The target is a cupin domain protein from an unclassified Synechococcus.

Target sequence: MHFTNLRDLEEIGVSHNHNIRKKVFIEPNTLQNLIYFSRAVFPPGETAKTHNHSDMAEVFYVSSGCAQVTVNGKDFICREGSCITIEPHENHQLTNTGDQDLILLYLGIQA

Starting minibinder sequence: SQEEQEEEDREQLEWEGAAARLLRKFLNALEAAYAAGGKPSGLQQKILEAAKNILRYIENAYEEQARKQ

The two are predicted to dock like this:
């Protein structure tokens, strides 16, 4: 069971911003239709750059802190408990505009 | 050492429990958001099923870890 080895999970930098750290809890090909399930920590001011996915939907859940999420040029403020779904082809950017760590849970699902 | 292993086991159990609780909050938020629009779309149904599968996966890990205590 992958979760029984959580201490062995390596914190890694996300693409294009090594200051954002993630742990991948469930990797591809483990659960049906699930591409991954992960946790990310954004230090204050950090941004995951605008990008999109053609084959995947993503769902972000704010576990702690507050995120500014931009989807196709529209800004949303997502506080603790907020959940935002990003559909395939939607451009999105996530920024921690607060002064404490932003902690996200997120999953990618094959669309 | 045994002491290090026991501490690791306790930390793993606490983490799995906290993760399961957090995922229940996440699933509840998804269900509420999707119910407001009436019947969930095909994509929304896949997302709900994925979240439920993740929760079950973590709950099983927690139950297995707890049996070692």
């Amino acid at each position: 069971m992958h979760f029984t080895n959580l201490r062995d999970l390596e914190e890694i930098g996300v693409s294009h911003n090594h200051n954002i750290r993630k742990k991948v809890f469930i990797e591809p090909n483990t659960l049906q239709n699930l591409i991954y399930f992960s946790r990310a920590v954004f230090p204050p001011g950090e941004t995951a750059k605008t990008h999109n996915h053609s084959d995947m939907a993503e769902v972000f859940y704010v576990s702690s802190g507050c995120a500014q999420v931009t989807v196709n040029g529209k800004d949303f403020i997502c506080r603790e408990g907020s959940c935002i779904t990003i559909e395939p082809h939607e451009n999105h950017q996530l920024t921690n505009t607060g002064d404490q760590d932003l902690i996200l849970l997120y999953l990618g699902i094959q669309a | 050492s045994q002491e290090e292993q026991e501490e690791e086991d306790r930390e793993q159990l606490e983490w799995e429990g906290a993760a399961a609780r957090l995922l229940r909050k996440f699933l509840n938020a998804l269900e509420a958001a999707y119910a407001a629009g009436g019947k969930p779309s095909g994509l929304q149904q896949k997302i709900l099923e994925a979240a439920k599968n993740i929760l079950r996966y973590i709950e099983n890990a927690y139950e297995e870890q707890a049996r070692k205590q």

All structures and changes in binding described here come from computation, not experiment.

What happens when the binder loses a hydroxyl group through Y57F? The substitution is predicted to be neutral. On helix 2, Y57 lies against target M1, H2, F3, I26, T30 and L31 and hydrogen-bonds to the backbone of H2. Phenylalanine keeps only target I26, T30 and L31, so the hydrogen bond seems dispensable. The starting design remains the template, the best design so far, on which each round builds.

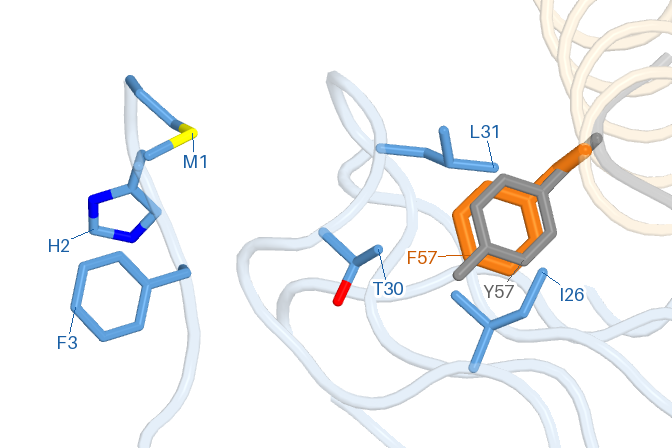
Y57F, with the old side chain in gray, the new one in orange, and target M1, H2, F3, I26, T30 and L31 in blue. The close-ups each come from a single predicted structure, whose polar contacts are dashed; the text follows the consensus of the predictions, so the two can differ.

How does a smaller ring on helix 1, W15F, fare? Predicted binding stays about the same, and the template keeps W15. Both rings rest on target L6 and F25, and phenylalanine also reaches F3, suggesting that either can cover this nonpolar patch.

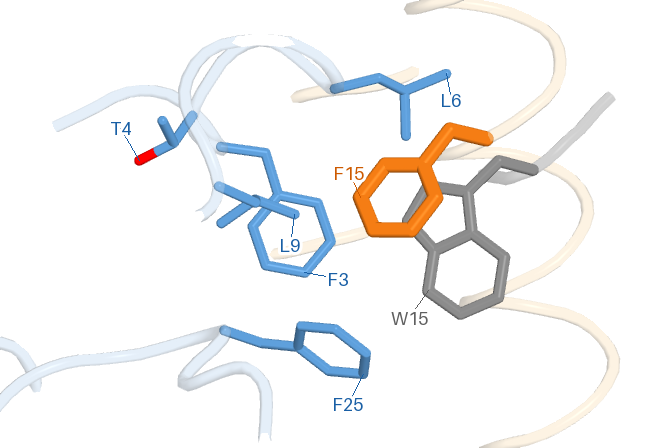
W15F beside target F3, L6 and F25.

What does Y34R do, further along helix 1? It too is predicted to be neutral and is not kept. The hydrogen bond from Y34 to target T85 disappears, and arginine finds no lasting partner. The binder shifts, however, and its E14 gains a salt bridge with target R39 and a hydrogen bond to target S63, which may compensate.

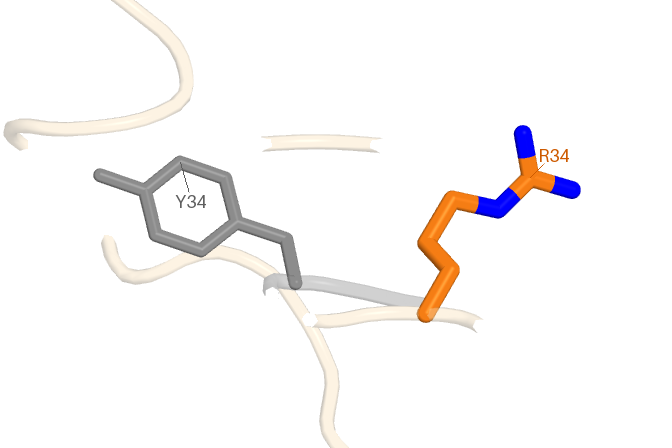
Y34R, with the old binder overlaid on the new pose and no target residue near enough to draw.

What if L22A/I54Y alters both helices at once? The variant is predicted to bind far more weakly. In the template, L22 touches target S63 and L105, while I54 nestles among target I26, L34, F37 and L107. Alanine might leave a gap and tyrosine might overfill a hydrophobic pocket, but the variant cannot be placed reliably, and neither substitution is tested alone.

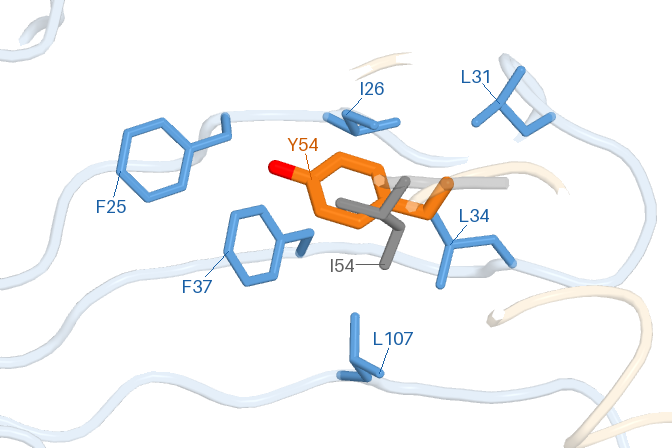
I54Y among target I26, L34, F37 and L107.

Does E11L/I58A make a difference? Very little, by prediction, so the template stands. Binder E11 has no stable partner, and leucine only grazes target N5 and R7. On helix 2, alanine meets target F3 as I58 does, and binder A19 now joins it.

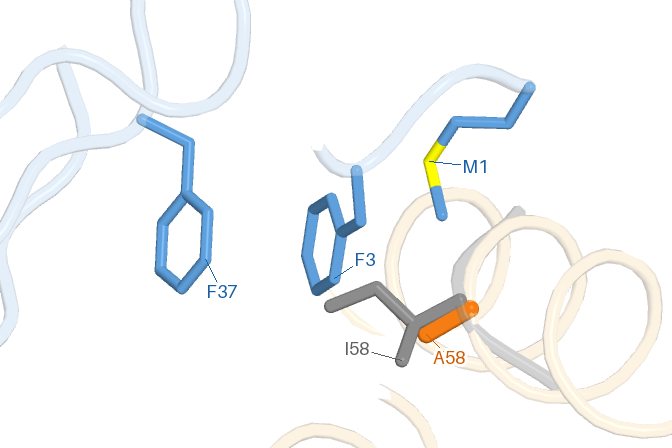
I58A near target M1, F3 and F37.

What comes of enlarging a helix 1 side chain with A19L? This design is predicted to bind more tightly and becomes the template. Where alanine makes no consistent contact, leucine reaches target F25, F37 and L105, probably filling empty space over a hydrophobic stretch of the target's strands.

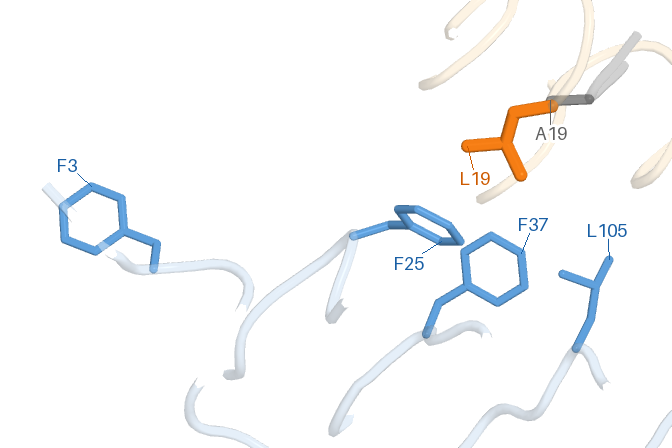
A19L with target F3, F25, F37 and L105.

How does Y34N compare with this template? It is predicted to be deleterious and is dropped. Asparagine, presumably too short, fails to keep the hydrogen bond to target T85. Binder I47 now touches T85, but this apparently compensates less well than the rearrangement seen with arginine.

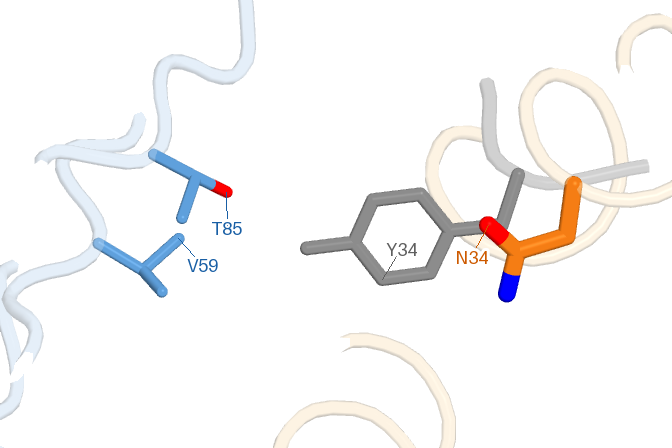
Y34N near target V59 and T85.

What about L30W/N53V? Predicted binding is much weaker, with no dependable model of the complex. In the template, L30 sits against target C83, whereas N53 on helix 2 only brushes target L31. Tryptophan may be too bulky for its site, though this round cannot separate its effect from the valine's.

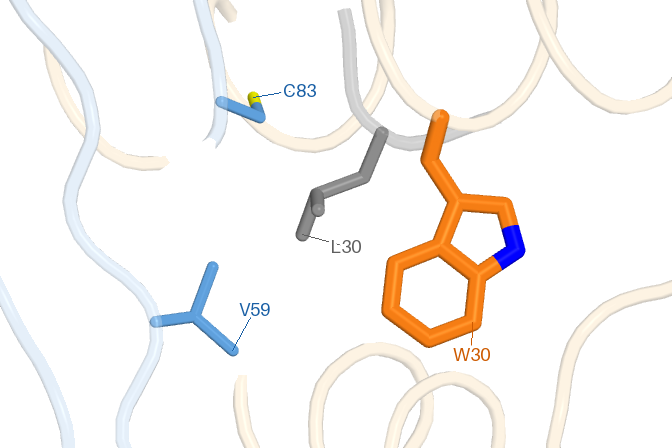
L30W, overlaid on the earlier pose, with target V59 and C83.

Where does F26Y/Y34I lead? The pair is predicted to be deleterious and is set aside. On helix 1, F26 covers target V59, Y61, C83 and L107. With tyrosine the binder shifts, and the ring lies against target A57, V59, T85, E87 and I109, hydrogen-bonding to E87. Meanwhile, binder I34 cannot form the old hydrogen bond to target T85. Either change could account for the loss.

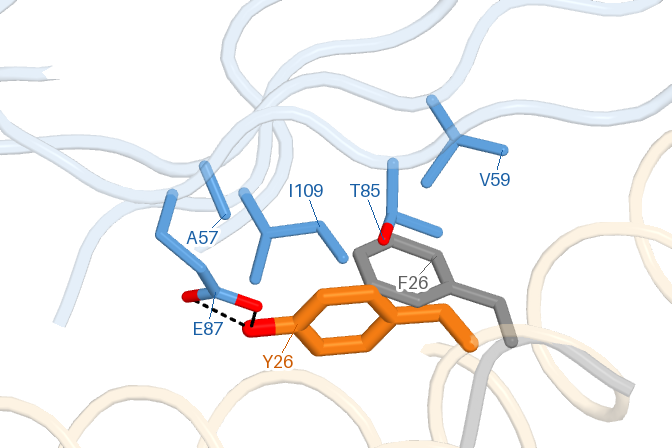
F26Y, with the old binder overlaid on the new pose, among target A57, V59, T85, E87 and I109.

What is the effect of A50N on helix 2? The variant is predicted to bind more weakly, and its position on the target is uncertain. Alanine, which stays, only skims target I109. One possibility is that a larger, polar side chain fits poorly beside that nonpolar residue.

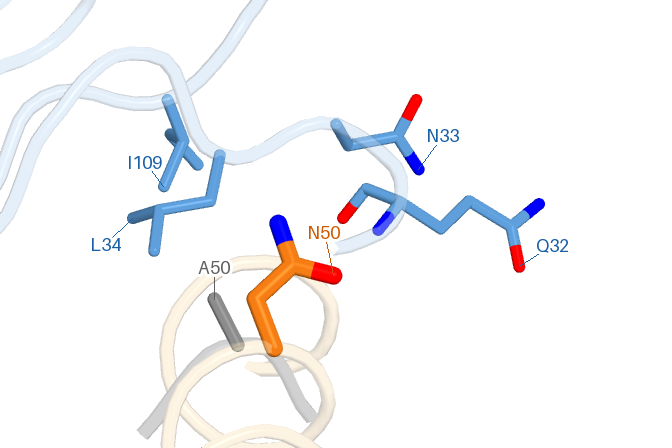
A50N, overlaid on the earlier pose, near target Q32, N33, L34 and I109.

Does extra bulk on helix 1 matter in L23W? The predicted effect is neutral, so leucine is retained. L23 touches target F37, and tryptophan extends to L105 and L107 as well. Yet binder F26 loses target V59 and L107, and binder L22 loses target S63, so gains and losses may cancel.

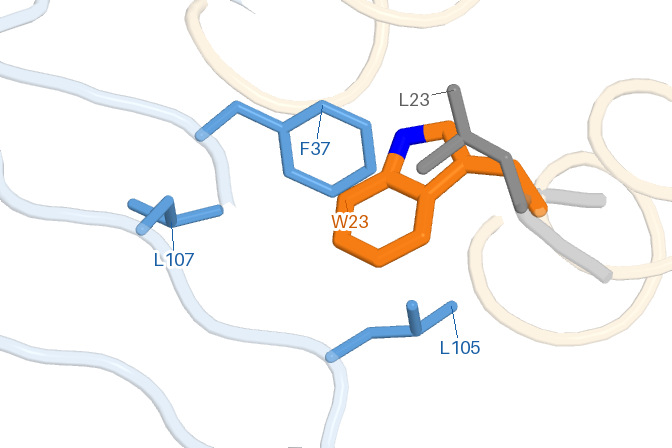
L23W against target F37, L105 and L107.

How does helix 2 respond to K46L/N53W/I54Y? The combination is predicted to be strongly deleterious and yields no trustworthy pose. In the template, K46 lies along target I109 and hydrogen-bonds to the backbone of Q110, which a leucine side chain cannot do. Binder N53 is peripheral, while I54 occupies its hydrophobic pocket. Both variants containing I54Y fare badly, making it a suspect without isolating it.

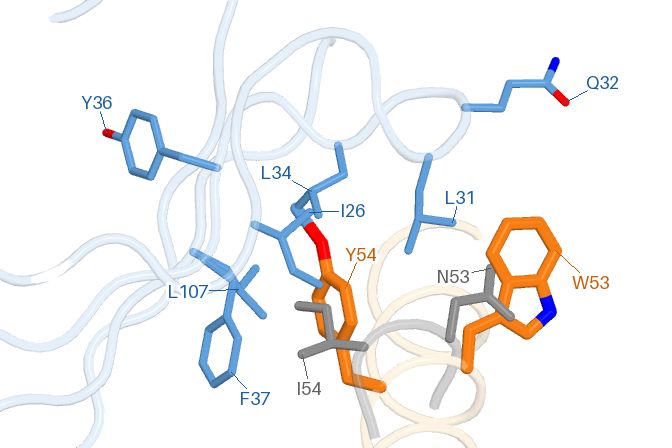
I54Y and N53W with target I26, L31, L34, F37 and L107.

What follows when E16L removes a charge from helix 1? The substitution is predicted to be beneficial and joins A19L in the template. Glutamate has no regular partner, whereas leucine meets target L6, plausibly extending the nonpolar interface. Nearby, binder Q12 gains a hydrogen bond to target N5, and binder E8 forms a salt bridge with target R7, though it also nears the like-charged target D8.

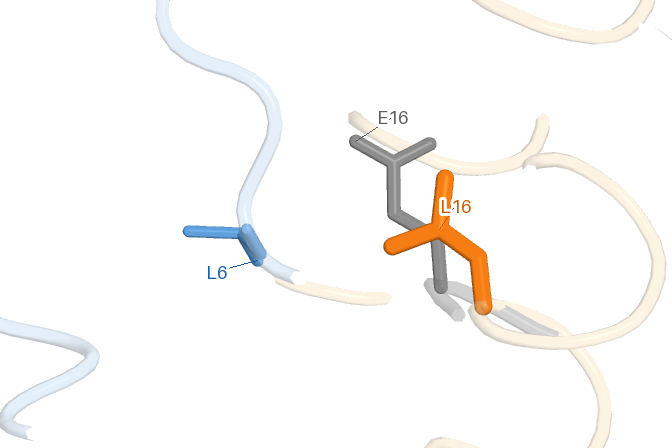
E16L next to target L6.

And if helix 1 receives A29W? The design is predicted to bind far more weakly, so alanine remains. A29 lightly touches target Y61, G81 and C83, while tryptophan presses on C83 and hydrogen-bonds to the backbone of G81. Elsewhere, packing on target F3 increases, but binder E8 and Q12 lose polar links to target R7 and D8. Crowding is possible, though the contacts do not explain so large a drop.

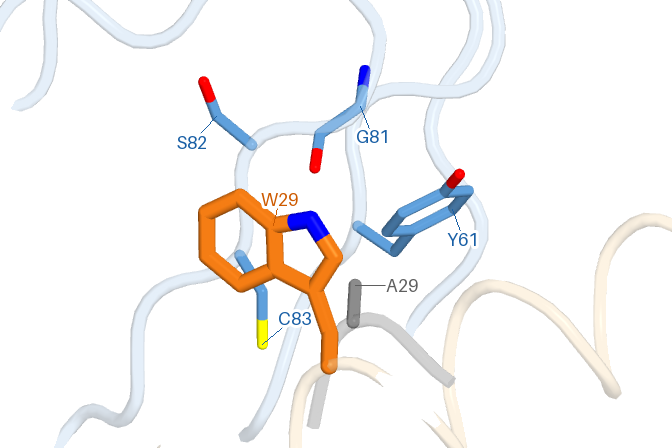
A29W beside target Y61, G81, S82 and C83.

What do the polar side chains of L23K/L30Q bring? Together they are predicted to be highly deleterious and are discarded. The leucines contact target F37 and C83, respectively, but neither replacement holds a contact, and the binder shifts. Lost hydrophobic packing is the likely cause, with each substitution's share unknown.

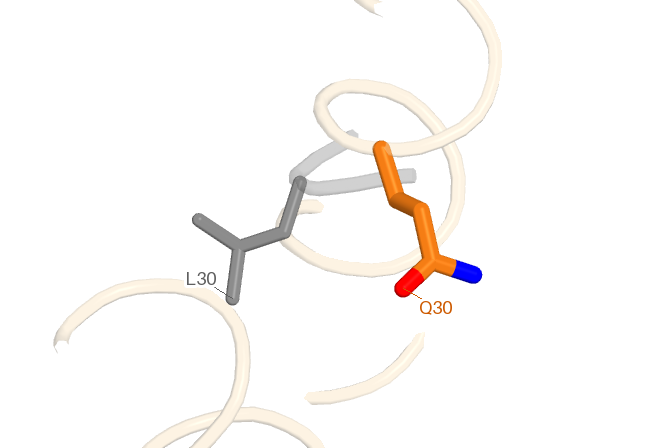
L30Q, with the old binder overlaid on the new pose and no target residue within drawing range.

Does the type of positive side chain matter in K25R? Predicted binding is essentially unchanged, and the template keeps lysine. From helix 1, both residues make only glancing contact with target Y61, which may leave little to choose between them.

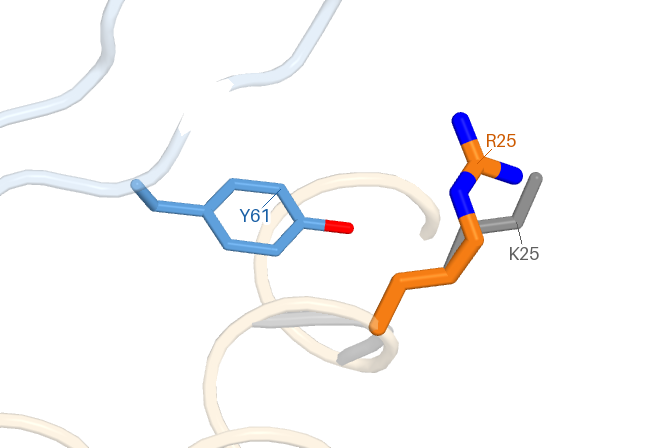
K25R near target Y61.

What happens when an earlier substitution returns in W15F/L22Q? The pair is predicted to be beneficial, and both are carried forward. Like tryptophan in this template, F15 contacts target L6, R7 and F25. Binder position 22 trades packing against target Y61, S63 and L105 for a hydrogen bond to S63. The earlier neutral result for W15F hints that this polar pairing helps, although that comparison uses a different template.

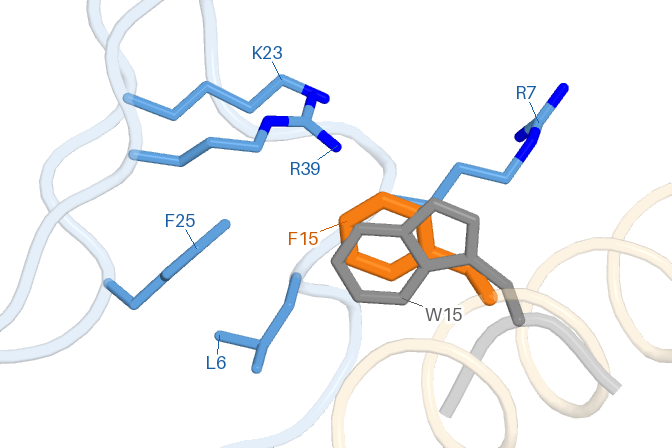
W15F with target L6, R7, K23, F25 and R39.

How does F26I/N60T/E64S turn out? It is predicted to bind more tightly and becomes the template. Binder I26 keeps the phenylalanine's contacts with target Y61 and L105 but gives up V59, C83 and L107. On helix 2, T60 picks up target M1 where asparagine has no steady partner, and S64 loses the glutamate's contact with target T4. Binder Q12 also gains hydrogen bonds to the backbone of target T4 and L6. The helices may settle better, but no single substitution can be credited.

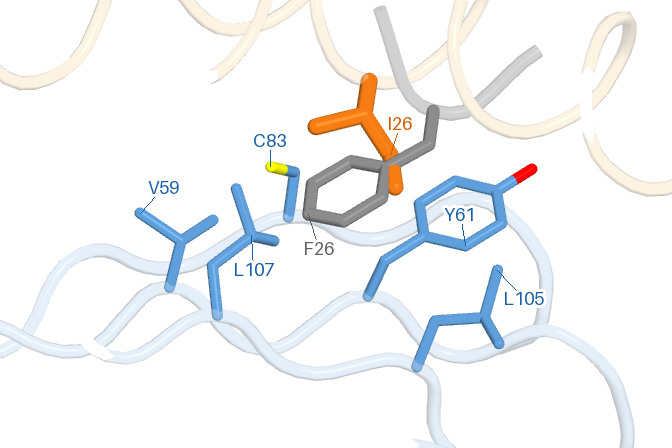
F26I among target V59, Y61, C83, L105 and L107.

The best design overall carries W15F/E16L/A19L/L22Q/F26I/N60T/E64S. It is predicted to bind far more tightly than the start, and its interface is modelled with confidence.

Final sequence: SQEEQEEEDREQLEFLGALARQLRKILNALEAAYAAGGKPSGLQQKILEAAKNILRYIETAYESQARKQ

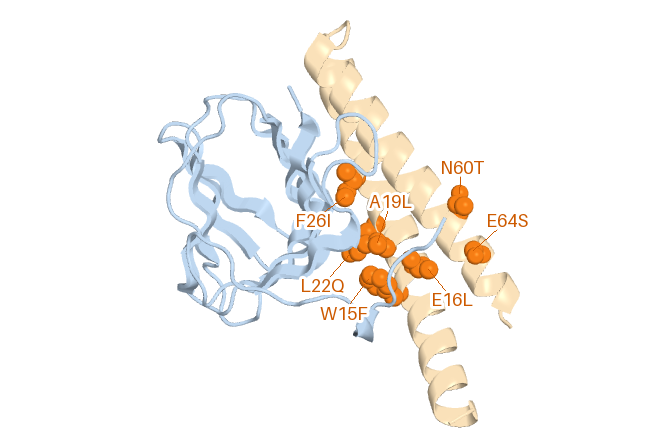
The final complex, with the target in pale blue, the binder in pale orange and the side chains that differ from the start as orange spheres.

Against this target, the predictions favor a hydrophobic face of moderately sized side chains. On binder helix 1, that means an aromatic ring at 15 and leucines at 16, 19 and 23 to cover target F3, L6, F25, F37 and L105, then nonpolar residues at 26 and 30 for target V59, Y61 and C83. On helix 2, it means I54 in the pocket around target L34, an aromatic ring at 57, and L43 and I47 beside target A57.

The favored polar residues have specific partners: binder Q12 and K46 with the target backbone, binder E11 with target R7, binder Q22 with target S63, and binder Y34 with target T85. The predictions argue against tryptophan at binder position 29 and asparagine at 34 or 50. Less certainly, because they appear only in combinations, they disfavor alanine at 22, tyrosine at 26 or 54, tryptophan at 30, and polar replacements for the leucines at 23 and 30.